# Mutating a nanobody against plastocyanin

The target is plastocyanin from Desulfovibrionaceae: MSSFTEADLPVDVHHGEMITLADGTTVRFESNGEAKDIMVNDGFAPACTLFPGNDFVVETGDGNYQITCEFGDVMHIKKI

The starting nanobody is: EVQLVESGGGLVQAGGSLRLSCVASGITVSESILAWYRQPPGNERDWVATIFRGIKLYADSVKGRFTVSRDNAKNTLYLQMNSLEPEDTATYYCWDPGNKIWGQGTLVTVSS

A model of the two together, with the target as the first chain:
Amino acid sequence: MSSFTEADLPVDVHHGEMITLADGTTVRFESNGEAKDIMVNDGFAPACTLFPGNDFVVETGDGNYQITCEFGDVMHIKKI
Amino acid sequence: EVQLVESGGGLVQAGGSLRLSCVASGITVSESILAWYRQPPGNERDWVATIFRGIKLYADSVKGRFTVSRDNAKNTLYLQMNSLEPEDTATYYCWDPGNKIWGQGTLVTVSS
């Protein structure tokens, strides 16, 4: 599994890849039809399920991030 | 068995604030992934916010206006909604994706 870190931001994360944020939070996704199941910290269940074109914000103790669920097998992550 | 019971909905004027509660039983809120969804009249349920331990996620449409939080002693999830707009009118649901359990919902109506 390819892995990105905070230093790689902003970055596109594809299915099968993962990013580790500054506080150690990991973010990746699984495909759910046209939607993405957003997996945080390898939780046993998705944190949310989102269709392409939706943005969301991840708030952590060490920073906030905006994530765009793009069409296809990719999401874009940037620090805000 | 897992139950989620929402409360705190009502009629509020645009620009106002409201706090929703979701009392959980059968799970420990501090160890759970828990989310708020909303269903506007005649529309599908849309994700609003999620809390998991120290991490909070927000839909772009509510960031800066809504805050998800929890009270571990009361085993309760909260959604603080500020700067409400008529477009926030919906039935709000608490969701446990781990057990696939929805609450019954609480109606929020935002009037202009």

Residues are numbered sequentially along each chain, without an antibody scheme. The site is an exposed strand and its neighboring loops. Nanobody Lys56, Tyr58 and Asp60 form backbone hydrogen bonds with target Glu59, Val57 and Asp55. Alongside them, nanobody Trp47 and Leu57 cover a hydrophobic patch around target Phe56.

Plausible as they are, all structures and binding effects here are computed, not measured. Every mutation is in the nanobody and is made on the current lead, initially the starting sequence.

## Ile55Val

What does Ile55Val do in CDR2? The modelled interface improves, making this the current lead. Valine keeps the contact with target Thr25 and trades Thr60 for Val40, while nanobody Ile33 and Phe52 both reach target Gly43. The smaller side chain may let the loop settle closer.

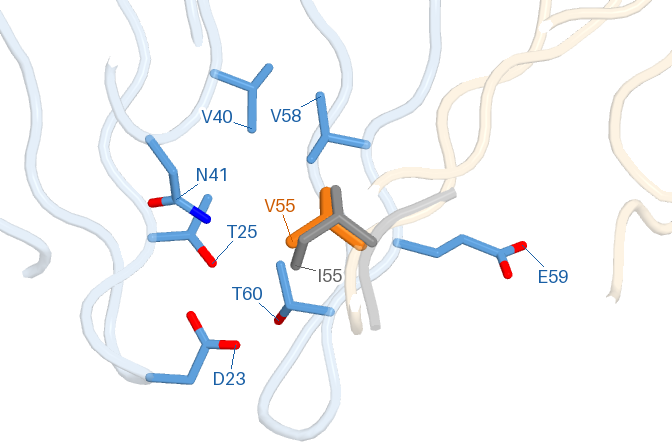
Ile55Val, with the old side chain gray, the new one orange, and target residues including Thr25, Val40 and Thr60 blue. Dashes in these pictures mark polar contacts in a single prediction; a bond that most other predictions lack is treated as absent in the text.

## Glu31Gln and Leu57Ile

How do Glu31Gln and Leu57Ile fare together? Predicted binding is greatly reduced. Position 31 in CDR1 makes no lasting contact either way. Isoleucine at 57 still meets target Phe56 and Val58 but loses Val40, suggesting that shape matters here, though neither mutation is tested alone.

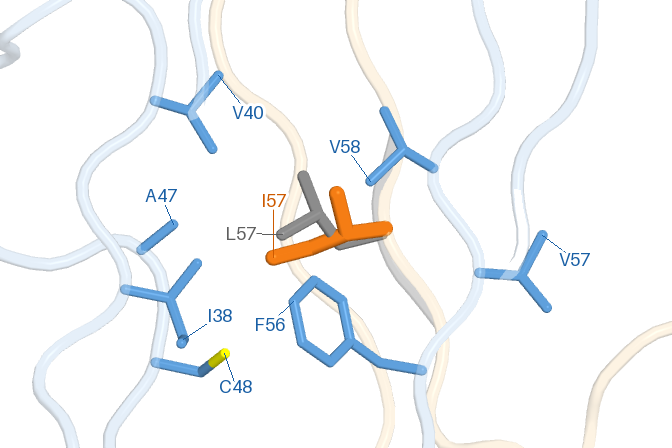
Leu57Ile beside target Val40, Phe56 and Val58.

## Thr50Ser, Val55Ile and Tyr58Asp

What about Thr50Ser, Val55Ile and Tyr58Asp? The modelled interface deteriorates sharply, and the nanobody cannot be placed reliably. In the current lead, Thr50 rests against target Ala47, and Tyr58 against target Glu59. Aspartate could repel that glutamate, while Val55Ile undoes the earlier gain.

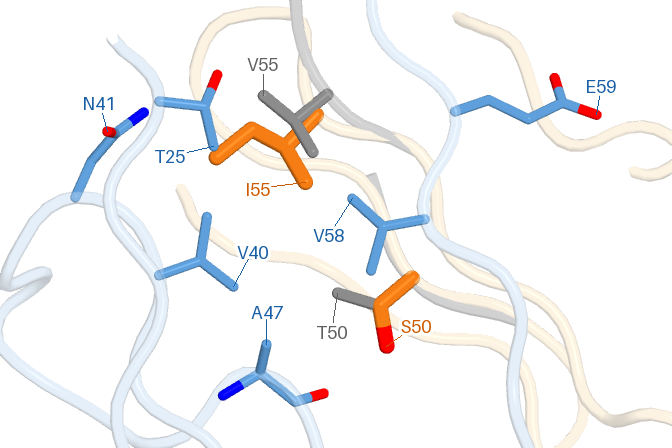
Val55Ile and Thr50Ser overlaid on the earlier pose, near target Thr25, Val40 and Ala47.

## Gly54Leu, Leu57Asp and Ala59Ile

What follows from Gly54Leu, Leu57Asp and Ala59Ile? They are expected to hurt badly, and no dependable binding arrangement emerges. Gly54 and Ala59 only graze the target, whereas Leu57 sits among target Val40, Phe56 and Val58. Burying a charge there is a likely cost.

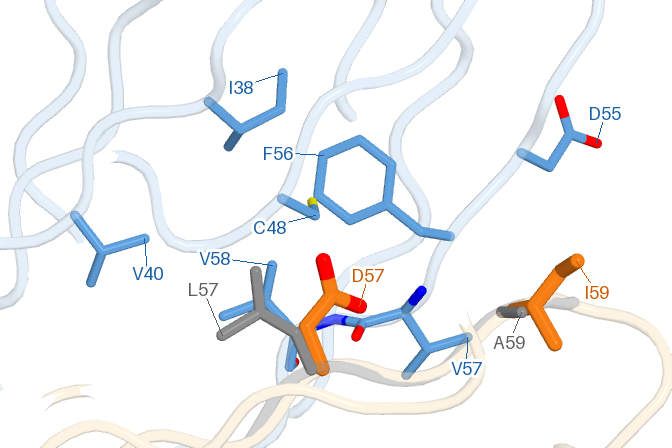
Leu57Asp and Ala59Ile overlaid on the earlier pose, near target Val40, Asp55 and Phe56.

## Ile33Leu, Pro97Ala and Gly98Tyr

How does Ile33Leu in CDR1 combine with Pro97Ala and Gly98Tyr in CDR3? Predicted binding is improved, and this design becomes the current lead.

Where glycine only brushes target Ala45, Tyr98 lies against Phe44 and Ala45 and hydrogen-bonds to the Phe44 backbone. Position 33 shifts from target Gly43 and Ala45 to Pro46 and Ala47. These contacts seem to outweigh a looser fit at position 97 and the loss of Leu57's contact with target Val58, although no single mutation can take the credit.

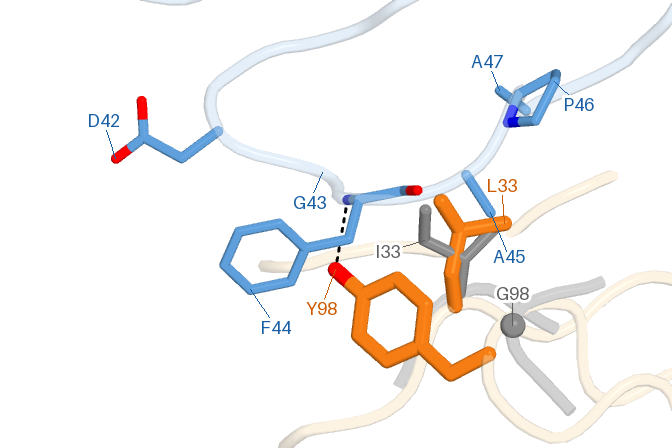
Ile33Leu and Gly98Tyr along target Phe44, Ala45, Pro46 and Ala47.

## Leu33Asn, Lys56Leu and Ala97Gly

What happens with Leu33Asn, Lys56Leu and Ala97Gly? The modelled interaction gets much weaker, leaving the nanobody's position uncertain. Polar asparagine may be a poor substitute for leucine against target Pro46 and Ala47, and glycine may loosen CDR3. Lys56 bonds through its backbone, so its replacement is harder to interpret.

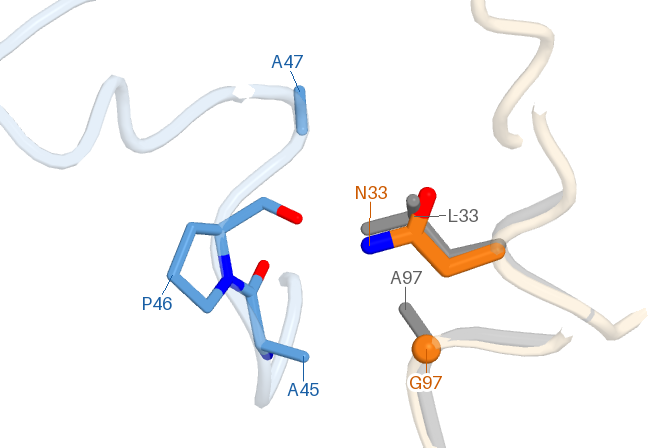
Leu33Asn and Ala97Gly overlaid on the earlier pose, near target Ala45, Pro46 and Ala47.

## Tyr58Trp

Does Tyr58Trp change anything? It is predicted to impair binding. The backbone bond to target Val57 survives, but the ring's contact moves from target Glu59 to Val57. Nanobody Lys56 and Leu57 actually gain contacts, so the contacts alone do not explain the decline.

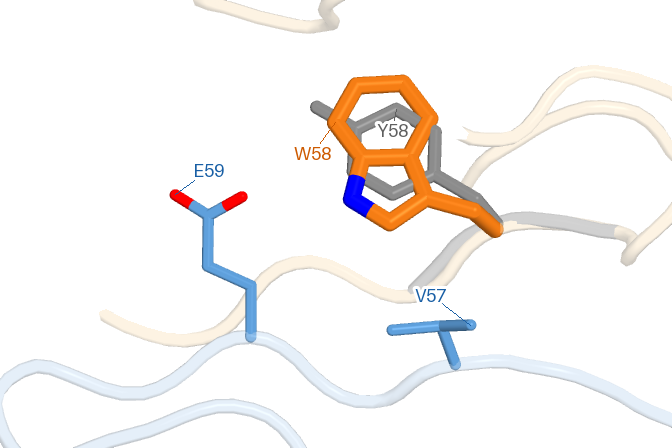
Tyr58Trp beside target Val57 and Glu59.

## Gly54Asp, Lys56His and Tyr98Arg

Where do Gly54Asp, Lys56His and Tyr98Arg take the design? Predicted binding is sharply reduced. Positions 54 and 56 keep their contacts, but Arg98, while still touching target Phe44, loses the hydrogen bond and the Ala45 contact. Leu33 also leaves target Pro46, and nanobody Lys63 loses a bond to target Gln66. These losses plausibly outweigh new contacts elsewhere.

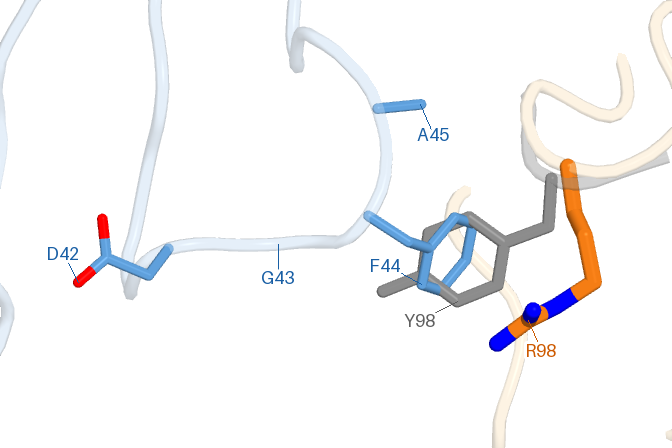
Tyr98Arg beside target Phe44 and Ala45.

## Leu57Arg

What does Leu57Arg do alone? The modelled interface deteriorates severely, with no trustworthy placement. Leucine lies against target Val40 and Phe56, and a long, charged side chain probably cannot fit this nonpolar patch. Here the damage traces to one position.

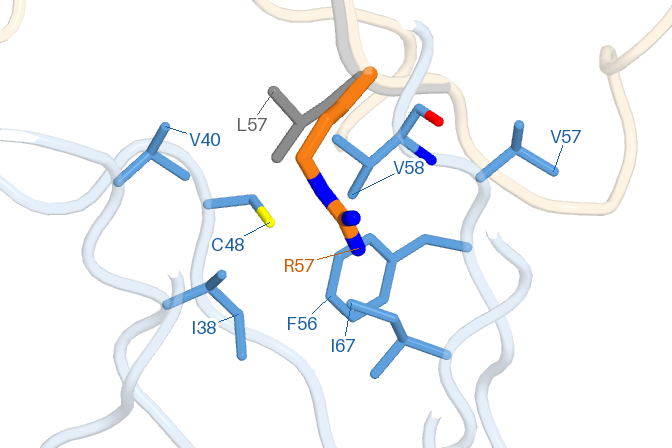
Leu57Arg overlaid on the earlier pose, near target Val40, Phe56 and Val58.

## Leu33Ser, Phe52Ile and Tyr58Phe

How about Leu33Ser, Phe52Ile and Tyr58Phe? Together they are expected to hurt a great deal. Phe58 preserves tyrosine's contacts, and position 52 moves from target Gly43 to Val40 and Ala47. Ser33, however, scarcely reaches target Pro46 and Ala47, while Tyr98 loses its bond to target Phe44 and its contact with Ala45. A looser hold on that loop may be responsible.

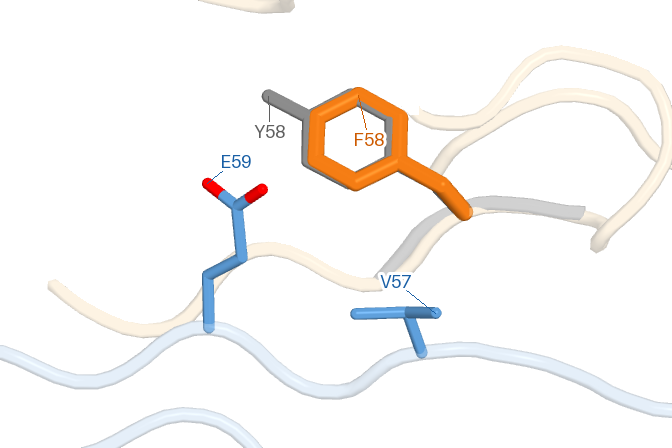
Tyr58Phe beside target Val57 and Glu59.

## Phe52Tyr and Val55Phe

What comes of Phe52Tyr with Val55Phe? The modelled interaction gets far weaker, and its geometry is unresolved. Phe52 normally meets target Gly43, and Val55 meets target Thr25. Since even isoleucine fares worse than valine at 55, a phenyl ring may crowd that spot.

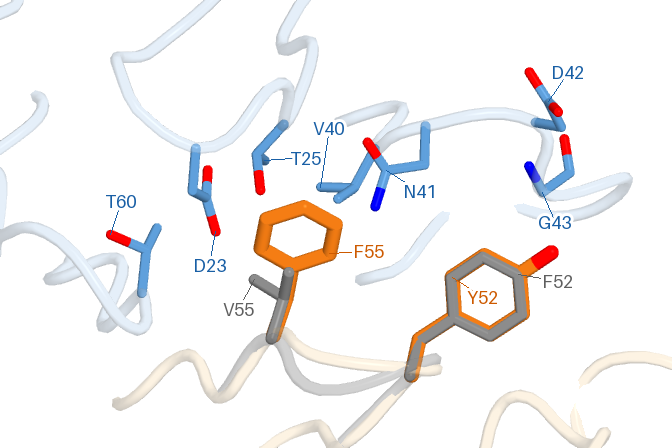
Val55Phe and Phe52Tyr overlaid on the earlier pose, near target Thr25, Val40 and Gly43.

## Leu33Trp, Val55Tyr and Tyr58Arg

And Leu33Trp, Val55Tyr and Tyr58Arg? They are predicted to impair binding heavily, yielding no convincing complex. Large rings replace compact side chains facing target Pro46, Ala47 and Thr25, so crowding is plausible. Any attraction between Arg58 and target Glu59 appears insufficient to compensate.

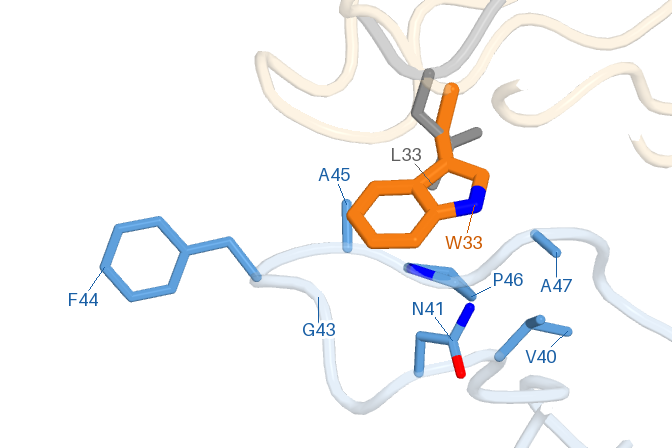
Leu33Trp near target Phe44, Pro46 and Ala47.

## Arg53Glu and Gly54Asn

What is the effect of Arg53Glu and Gly54Asn? The modelled interaction gets stronger, and both mutations pass into the current lead. Position 53 exchanges a salt bridge with target Asp42 for a hydrogen bond to Asn41. Asn54 bonds to target Asp23, whereas glycine only skims Glu59, and Leu57 gains target Ala47 and Val58. Well-placed hydrogen bonds and closer packing can apparently repay a lost salt bridge.

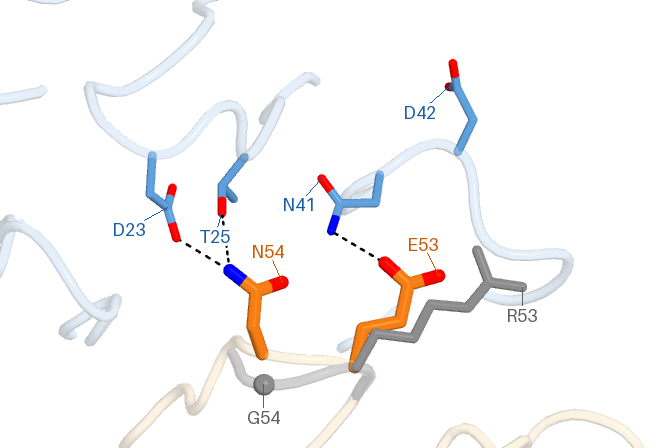
Gly54Asn and Arg53Glu near target Asp23, Asn41 and Asp42.

## Glu53Asp and Ala97Ser

How do Glu53Asp and Ala97Ser compare? Predicted binding is essentially unchanged, so the current lead stays. Asp53 still bonds to target Asn41, and Ser97 remains at the fringe of target Ala45 and Pro46. Asn54 loses its bond to target Asp23, which suggests that bond is dispensable.

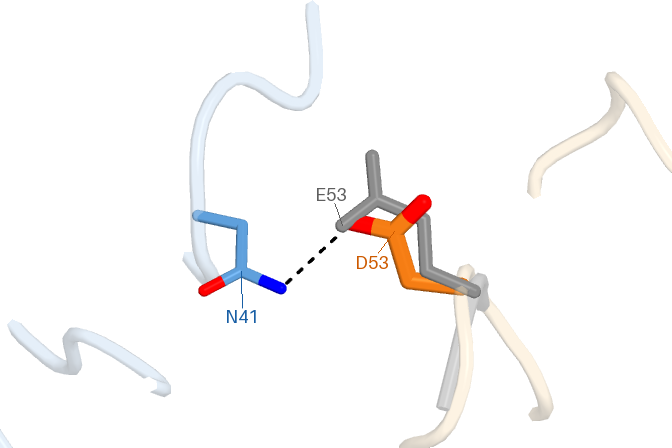
Glu53Asp beside target Asn41.

## Phe52Trp and Glu53Tyr

What do Phe52Trp and Glu53Tyr bring? The modelled interface deteriorates. Position 52 moves from target Gly43 to Val40, and Tyr53 gives up the bond to target Asn41 without finding a stable partner. Val55 loses target Val40 and Leu33 loses target Pro46, perhaps because tryptophan displaces its neighbors.

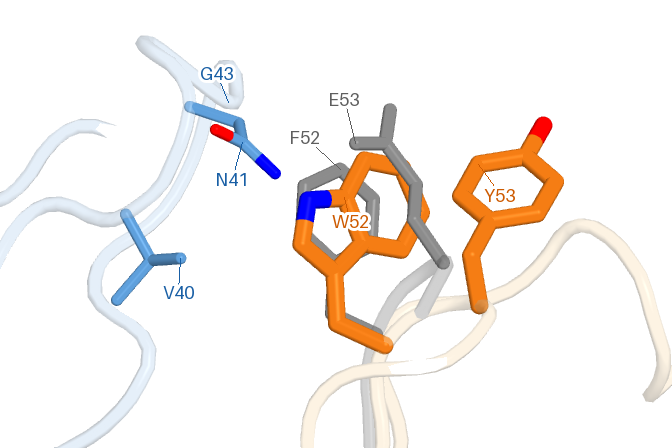
Phe52Trp and Glu53Tyr near target Val40, Asn41 and Gly43.

## Thr50Ile and Lys56Asn

How does the design respond to Thr50Ile and Lys56Asn? Predicted binding is greatly reduced, and no reliable orientation is found. Isoleucine lacks the hydroxyl that lets Thr50 bond to the backbone of target Ala47. That is a likely cause, though Asn56 might also disturb the pairing with target Glu59.

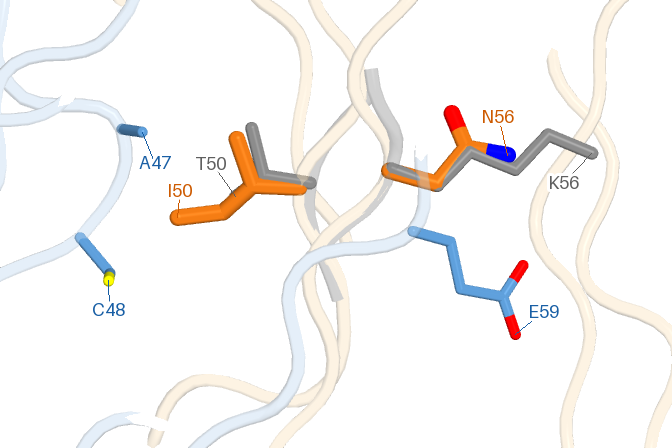
Thr50Ile and Lys56Asn overlaid on the earlier pose, near target Ala47, Cys48 and Glu59.

## What this target wants

The best design carries Ile33Leu, Arg53Glu, Gly54Asn, Ile55Val, Pro97Ala and Gly98Tyr, and its predicted binding is greatly improved over the start.

Its sequence is: EVQLVESGGGLVQAGGSLRLSCVASGITVSESLLAWYRQPPGNERDWVATIFENVKLYADSVKGRFTVSRDNAKNTLYLQMNSLEPEDTATYYCWDAYNKIWGQGTLVTVSS

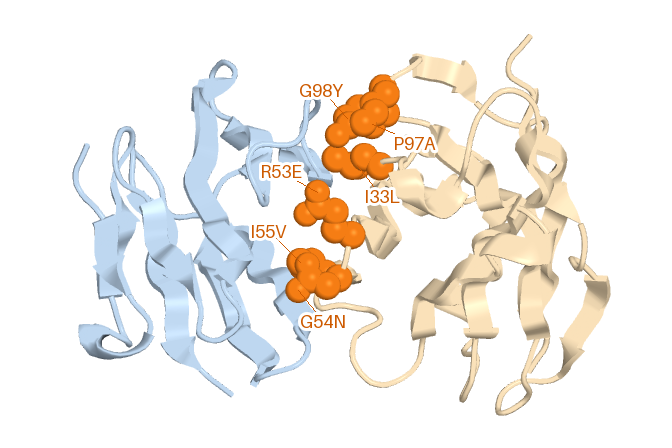
The final complex, with the target pale blue, the nanobody pale orange and the mutated side chains as orange spheres.

The predictions favor a binder whose backbone at 56, 58 and 60 pairs with the target's exposed strand, with Trp47 and Leu57 covering the patch around target Phe56 and Thr50 bonding to target Ala47. Valine is preferred to isoleucine at 55, and tyrosine to tryptophan at 58.

On the less direct evidence of combined mutations, they also favor Leu33, Phe52 and Tyr98 along target Gly43 to Ala47, with glutamate or aspartate at 53 facing target Asn41 and asparagine at 54.

They argue most clearly against charge at binder position 57. More tentatively, they disfavor large rings at 55, small polar residues at 33, and giving up the hydrogen bonds of Thr50 or Tyr98.